User: How does a nanobody grip a surface where acidic side chains, costly to pull out of water, sit among hydrophobic patches and exposed backbone? My target is a HicB-like antitoxin domain-containing protein.

Target: MEYAVQIDREGDAFVVSSRDLPELNSVGYSLDEALTEALDGIETALMIYYMDGKQAIPLPTEAREGEHLINLPAQVAVKIALYNEMIKQKITRAELGRRLHWQQAQVNRLWSLDHSTKLESIEAAFKALDKKIELVVA

Starting nanobody: ELQLVESGGGLVQAGGSLTVSCAASGFPVSRFLMHWSRQAPGKERELVATIYRRGSQGYADTVKGRFTISRDNAKNTLYLQMNSLKPEDTAMYYCARGPGLYSPGGYWGQGTQVTVSG

In silico complex, binder last:
Amino acid sequence: MEYAVQIDREGDAFVVSSRDLPELNSVGYSLDEALTEALDGIETALMIYYMDGKQAIPLPTEAREGEHLINLPAQVAVKIALYNEMIKQKITRAELGRRLHWQQAQVNRLWSLDHSTKLESIEAAFKALDKKIELVVA
Amino acid sequence: ELQLVESGGGLVQAGGSLTVSCAASGFPVSRFLMHWSRQAPGKERELVATIYRRGSQGYADTVKGRFTISRDNAKNTLYLQMNSLKPEDTAMYYCARGPGLYSPGGYWGQGTQVTVSG
Repeated sequence: MEYAVQIDREGDAFVVSSRDLPELNSVGYSLDEALTEALDGIETALMIYYMDGKQAIPLPTEAREGEHLINLPAQVAVKIALYNEMIKQKITRAELGRRLHWQQAQVNRLWSLDHSTKLESIEAAFKALDKKIELVVA
Repeated sequence: ELQLVESGGGLVQAGGSLTVSCAASGFPVSRFLMHWSRQAPGKERELVATIYRRGSQGYADTVKGRFTISRDNAKNTLYLQMNSLKPEDTAMYYCARGPGLYSPGGYWGQGTQVTVSG
């Protein structure tokens, strides 16, 4: 899963934005810094504006000429998919916790994109939604 | 109830130093990209410094080596320490929470004035 970003100069800053995530506005003070920090910016925008249960996370569209692809870690991508499935099924964090017999803190860590979650916990969460993870290596 | 309140601005002589602060409420500064920007009279607002979630910092070339951005997570406060001030640094200084300055739903304060006399 890769989001396309555009990078524009504003004085000394390299300003990062995305057509797919209008809330993203990250920066760097070199092209390399802007690209390196863009992943953290994407994760921050997702956590702030989407992952509080009210709307689905927009999935990436294909990059246009001049855009840069920011590759998401597989665990971040799978947490996005889990979150969007919960929105689709209208399942709350509290309900998921009840189905899994998990404490609220454990459920909340699924939505911390910078926290590592064990694969078996992610699989259990999908199973509680009557879903299976299929692996595709491209 | 999200608020950013800048303070510590004032008049300073060229070559002097000043620290401005930004008290945040309603969110932890440690979880966001935090920025200082400035706007001089008749100029567009420009980004000056950024502190990233994981603690690294970035600076515009015009201030690099003279300005230091920092935060105190326990006090939920962002700082900009400004040394070797020049008349060109005269501006209204704003703190902002990322994903920032120009996004829908961005948060910024009313600013604090820094005036450097030549």

Reply: It has to replace that water with suitable partners. At the start, binder R53 and R54 pair with target D40, binder T50 and Y52 hydrogen-bond to target Y29 and E33 respectively, and binder F32 covers target I48. Numbering is sequential along each chain, not an antibody scheme. Every structure and effect on binding here is a computational prediction, not a measurement.

User: What does Q57Y/P104L do?

Reply: It is predicted to impair binding severely. CDR2 position 57 only grazes target E33 either way, and CDR3 position 104 loses a faint contact with target P22. Binder D61 also loses its backbone hydrogen bond to target D12. These small changes don't readily explain the outcome.

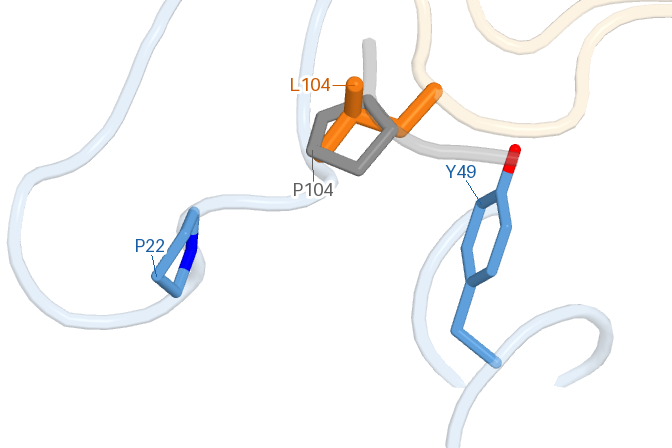
P104L near target P22 and Y49, with the old side chain gray, the new one orange and target residues blue. Only one of the repeated predictions is pictured each time, with dashes for its possible hydrogen bonds; the description keeps to bonds found in a majority of the models.

User: What about P99G?

Reply: That is a predicted gain, and the design becomes the current lead. In CDR3, proline rests against target E23, L24, N25 and Y49, while glycine instead pairs backbone to backbone with N25. Glycine has the amide hydrogen that proline lacks, and its flexibility may also help the backbone of binder L101 reach target E10.

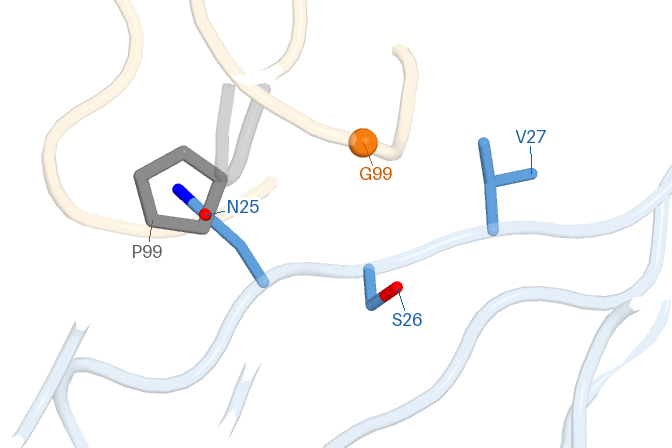
P99G beside target N25, S26 and V27, with the old binder laid onto the new pose.

User: And S103N?

Reply: Predicted binding is essentially unchanged, so serine stays. Both CDR3 side chains touch target N25. Asparagine adds a hydrogen bond there, which may only repay the cost of shedding water.

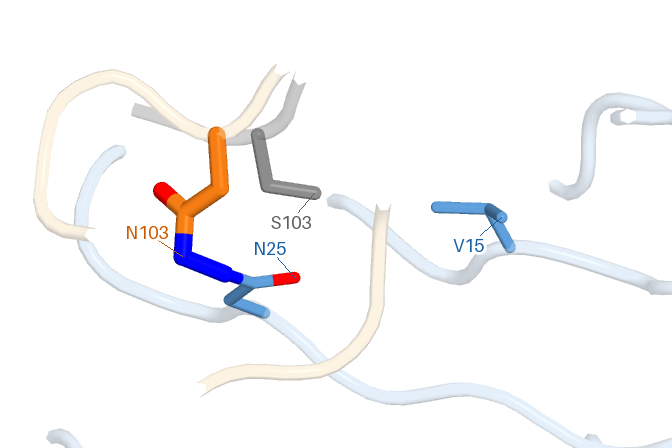
S103N with target V15 and N25.

User: How does T50Y fare?

Reply: It is predicted to destabilize the complex. The CDR2 threonine contacts target V27 and Y29, and tyrosine extends this to G28 and a hydrogen bond with E33. However, binder L47 loses its packing against target A13, as does binder Y52 against target V27, suggesting that the ring displaces its neighbors.

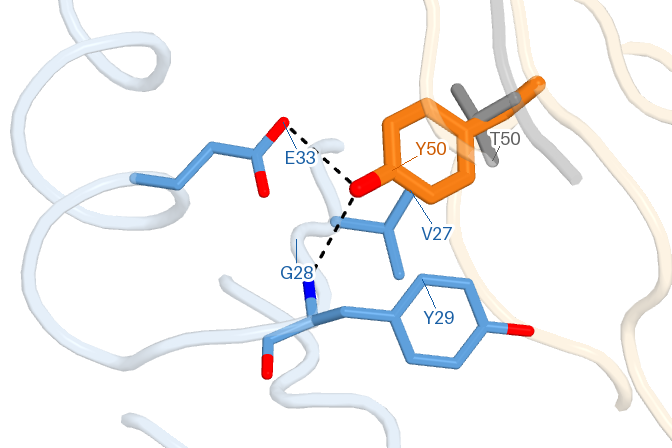
T50Y with target V27, G28, Y29 and E33.

User: What happens with G58S?

Reply: The predicted loss is large. This CDR2 glycine scarcely meets target Y29 and E33, whereas serine presses against Y29 and hydrogen-bonds to E33. Added contacts don't explain a loss, though the backbone may need a shape that glycine adopts more easily.

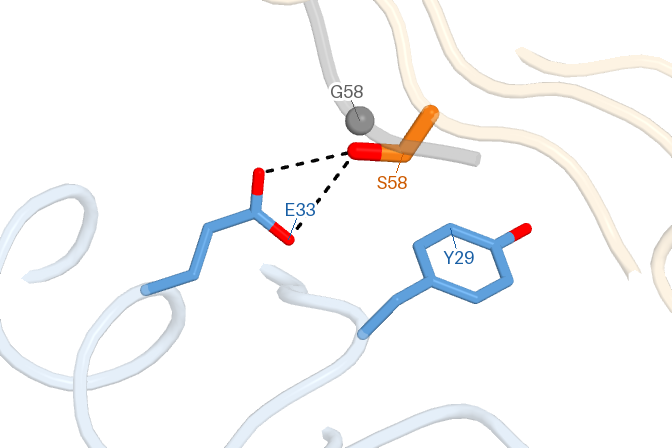
G58S beside target Y29 and E33.

User: And R54Y?

Reply: It is computed to be strongly unfavorable. In the current lead, this CDR2 arginine forms salt bridges with target D40, E43 and D114. Tyrosine still lies against D40, but being neutral, it probably leaves the acidic cluster poorly compensated.

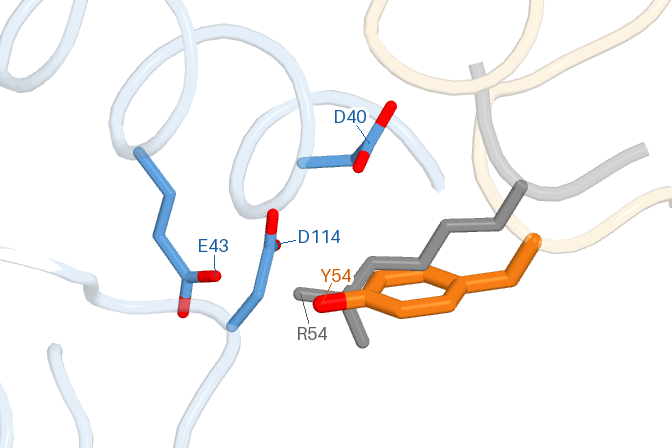
R54Y with target D40, E43 and D114.

User: What does L33Y do in CDR1?

Reply: It is predicted to impair binding. Tyrosine keeps leucine's contacts with target strand residues S26 and V27 and adds hydrogen bonding to E37. Meanwhile, binder Y52 loses its bond to the target V27 backbone, and binder R53 its salt bridge to target E43, so the bulk may disturb CDR2.

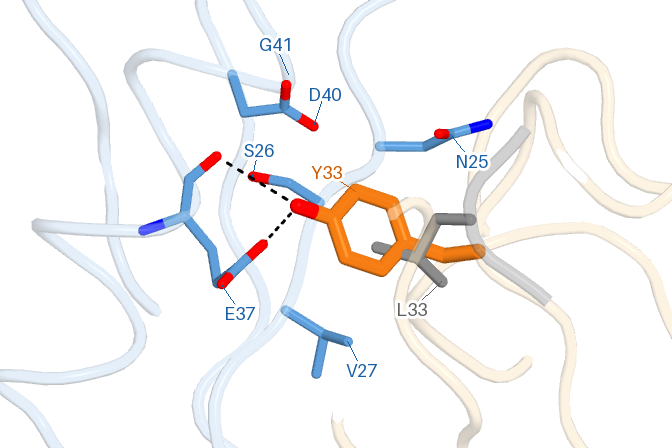
L33Y near target S26, V27 and E37.

User: And L33F?

Reply: This too is a predicted loss. Phenylalanine touches target S26 but gives up V27. Since both aromatic rings fare worse, the smaller, branched leucine seems to fit this strand better.

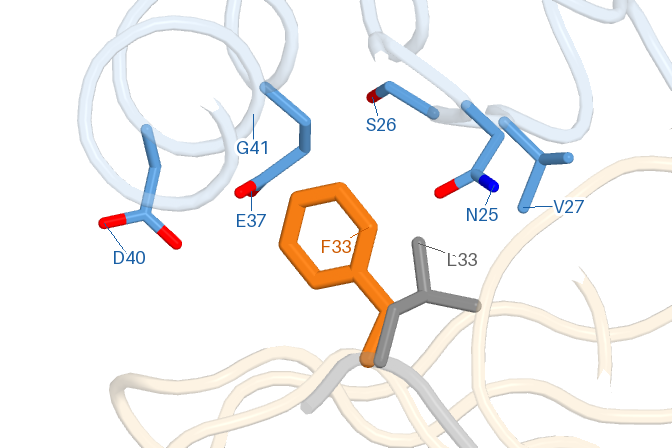
L33F near target S26, V27 and E37.

User: How about G98N?

Reply: The substitution is computed to be unfavorable. The CDR3 glycine skims target N25, and asparagine adds only glancing contacts with T44 and Y49. Packing shifts elsewhere, with binder H35 and L47 meeting target V27 as binder L33 leaves it, but no clear cause emerges.

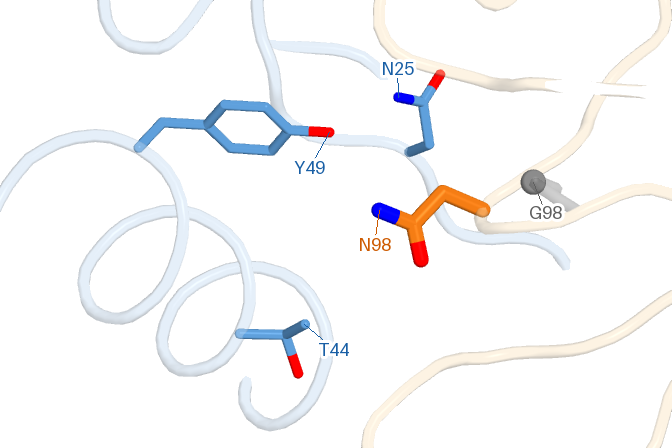
G98N with target N25, T44 and Y49.

User: What does G105Y do?

Reply: It is predicted to improve binding, and it joins P99G in the current lead. Glycine only brushes target N25, while tyrosine lies against target P22, E23 and Y49. The ring probably helps CDR3 by burying proline and aromatic surface. Binder Y102 also gains contact with target E10.

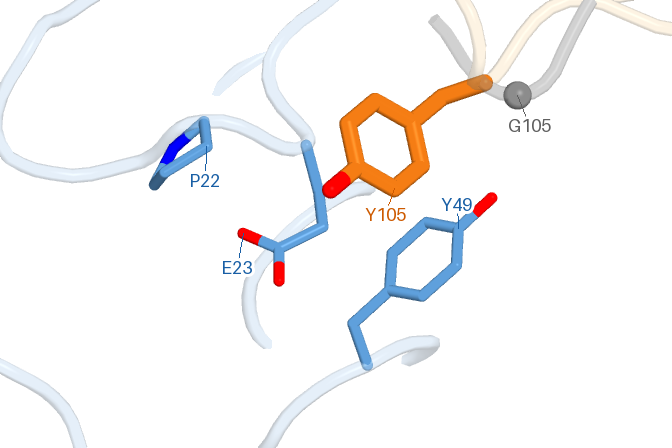
G105Y with target P22, E23 and Y49.

User: And F32A/R53L?

Reply: The pair is predicted to destabilize the complex greatly. In CDR1, alanine hardly reaches target T44 and I48, which phenylalanine covers. In CDR2, leucine still touches target D40, E43 and D114, but loses arginine's salt bridges to them and its hydrogen bond to T44. Either substitution could be responsible.

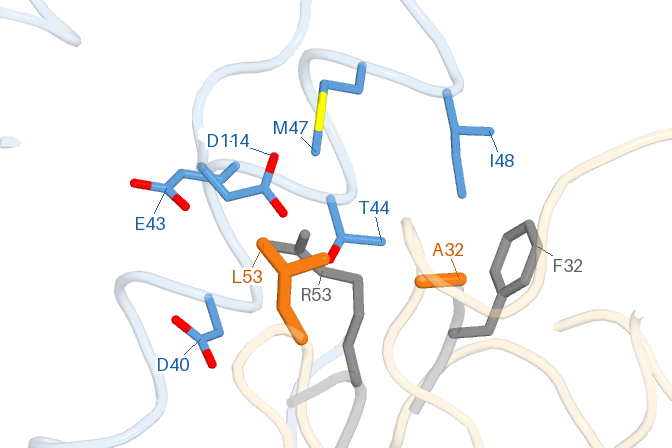
F32A/R53L with target D40, E43, T44, I48 and D114.

User: What about Y102N?

Reply: It is computed to be about neutral, and tyrosine is retained. Ring contact with target E10 gives way to a hydrogen bond with the same residue, apparently an even trade for CDR3.

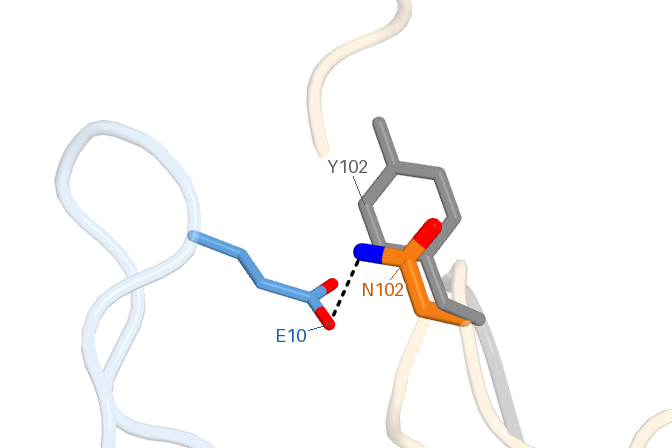
Y102N beside target E10.

User: How does F32L/R53L fare?

Reply: It brings a large predicted loss. Binder L32 preserves contact with target T44 and I48, while binder L53 again forfeits the salt bridges. That points toward the missing charge, although neither substitution is isolated and binder G99 also loses some bonding to target N25.

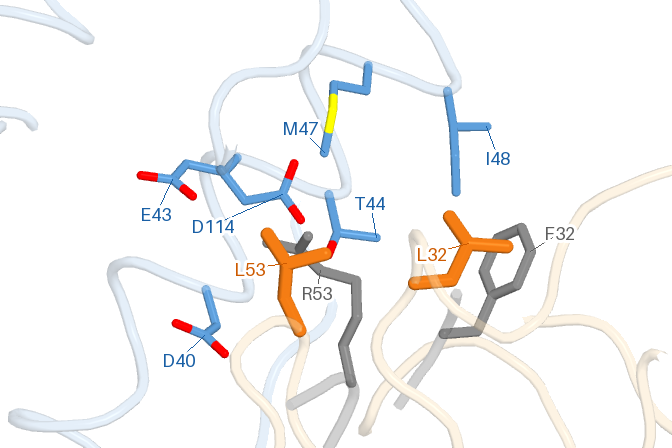
F32L/R53L with target D40, E43, T44, I48 and D114.

User: And G99F/L101V?

Reply: This design is predicted to impair binding sharply. Phenylalanine reaches target E10, V15 and V27 and still hydrogen-bonds to N25, but glycine's backbone-to-backbone pairing is gone. Valine loses leucine's packing and backbone bond with target E10. CDR3 may be rearranging, with the blame impossible to divide.

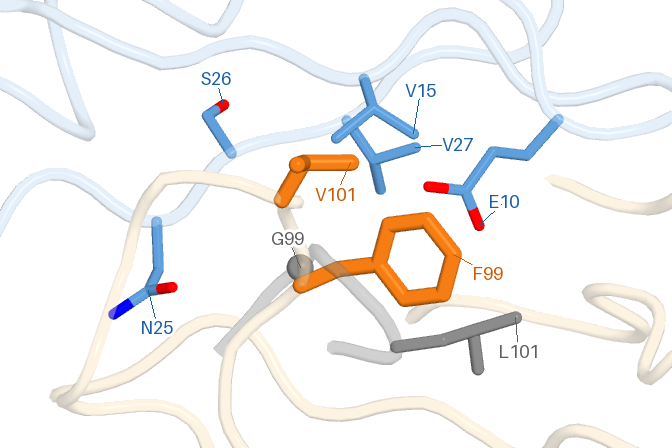
G99F/L101V with target E10, V15, N25 and V27.

User: What happens with R53H?

Reply: It is computed to be unfavorable. Histidine touches and hydrogen-bonds to target D40, but lacks arginine's salt bridges and its bond to target T44. Binder R54 also loses its bridge to target D114. Histidine is shorter and mostly neutral, so this lone substitution suggests that reach and charge matter here.

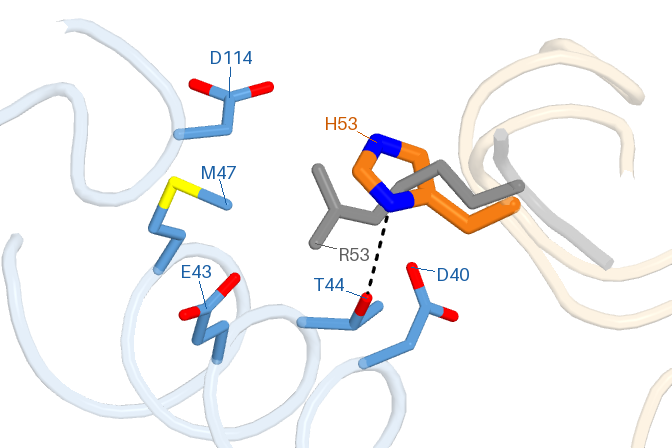
R53H near target D40, E43, T44 and D114.

User: And L101K/G106T?

Reply: Together they are predicted to stabilize the complex, and both enter the current lead. Lysine keeps leucine's packing and backbone bond with target E10, and its charge may suit that acid, though no salt bridge appears. Threonine turns glycine's faint contact with target N25 into a hydrogen bond, and the backbone of binder Y105 now bonds there too. Neither CDR3 substitution can be credited alone.

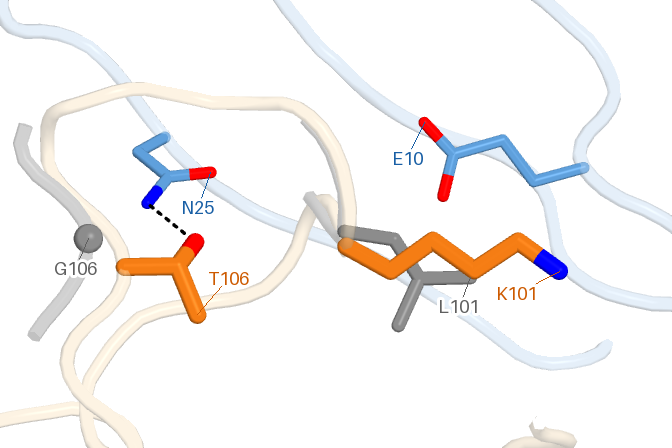
L101K/G106T with target E10 and N25.

User: What does G99Q/Y105K do?

Reply: It is computed to be highly unfavorable. Glutamine hydrogen-bonds to target N25 but lacks glycine's pairing with its backbone. Lysine finds no lasting contact where tyrosine covers target P22, E23, N25 and Y49. Both losses plausibly contribute.

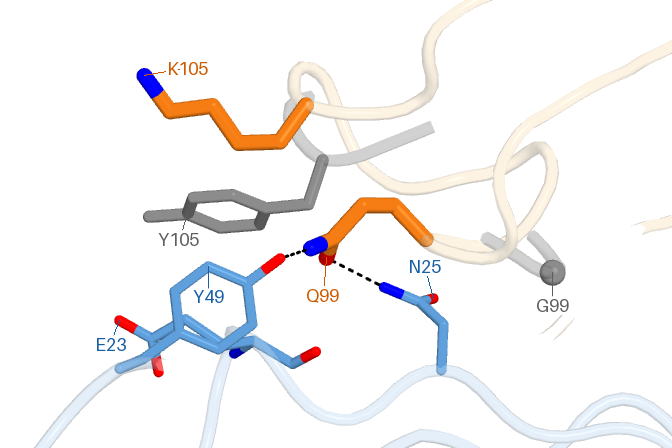
G99Q/Y105K near target E23, N25 and Y49, with the old binder laid onto the new pose.

User: And L33A/Y105G?

Reply: A large loss is predicted. Alanine lets go of target S26 and V27, and glycine vacates the patch around target P22 and Y49. Trimming both side chains probably buries less surface, but their shares can't be separated.

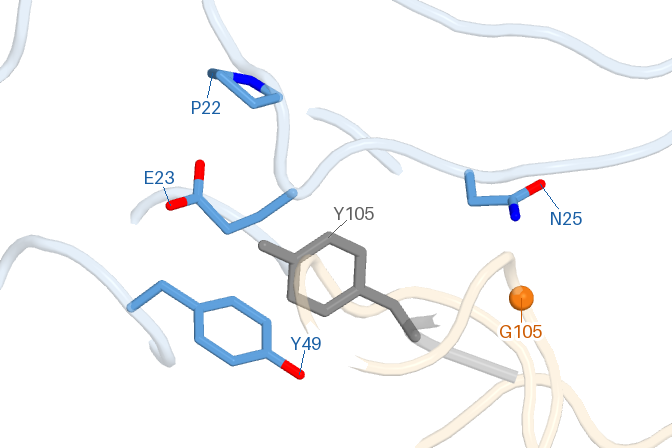
Y105G with target P22, E23, N25 and Y49.

User: Which design comes out best?

Reply: The one carrying P99G/L101K/G105Y/G106T, all in CDR3, which is predicted to bind far better than the start.

Its sequence: ELQLVESGGGLVQAGGSLTVSCAASGFPVSRFLMHWSRQAPGKERELVATIYRRGSQGYADTVKGRFTISRDNAKNTLYLQMNSLKPEDTAMYYCARGGGKYSPYTYWGQGTQVTVSG

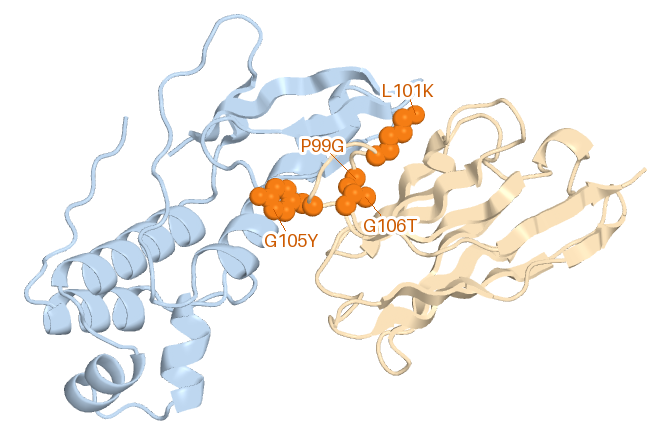
The whole final complex, target pale blue and binder pale orange, with side chains that differ from the start as orange spheres.

User: So what does this target want from a binder?

Reply: The predictions favor long, positive arginines at binder positions 53 and 54, facing target D40, E43 and D114. In CDR3, they favor glycine at 99 for backbone pairing with target N25, and tyrosine at 105 to cover target P22, E23 and Y49. Binder K101 and T106 are favored as a pair, while positions 102 and 103 tolerate asparagine.

The modelled interface also rests on binder F32 against target T44 and I48, binder L33 against the target strand, and binder T50 and Y52 hydrogen-bonding around target Y29 and E33. The predictions argue against aromatic rings at binder 33 or 50, replacing either arginine with a neutral residue, and adding side chains at binder 58, 98 or 99, even where doing so creates new contacts.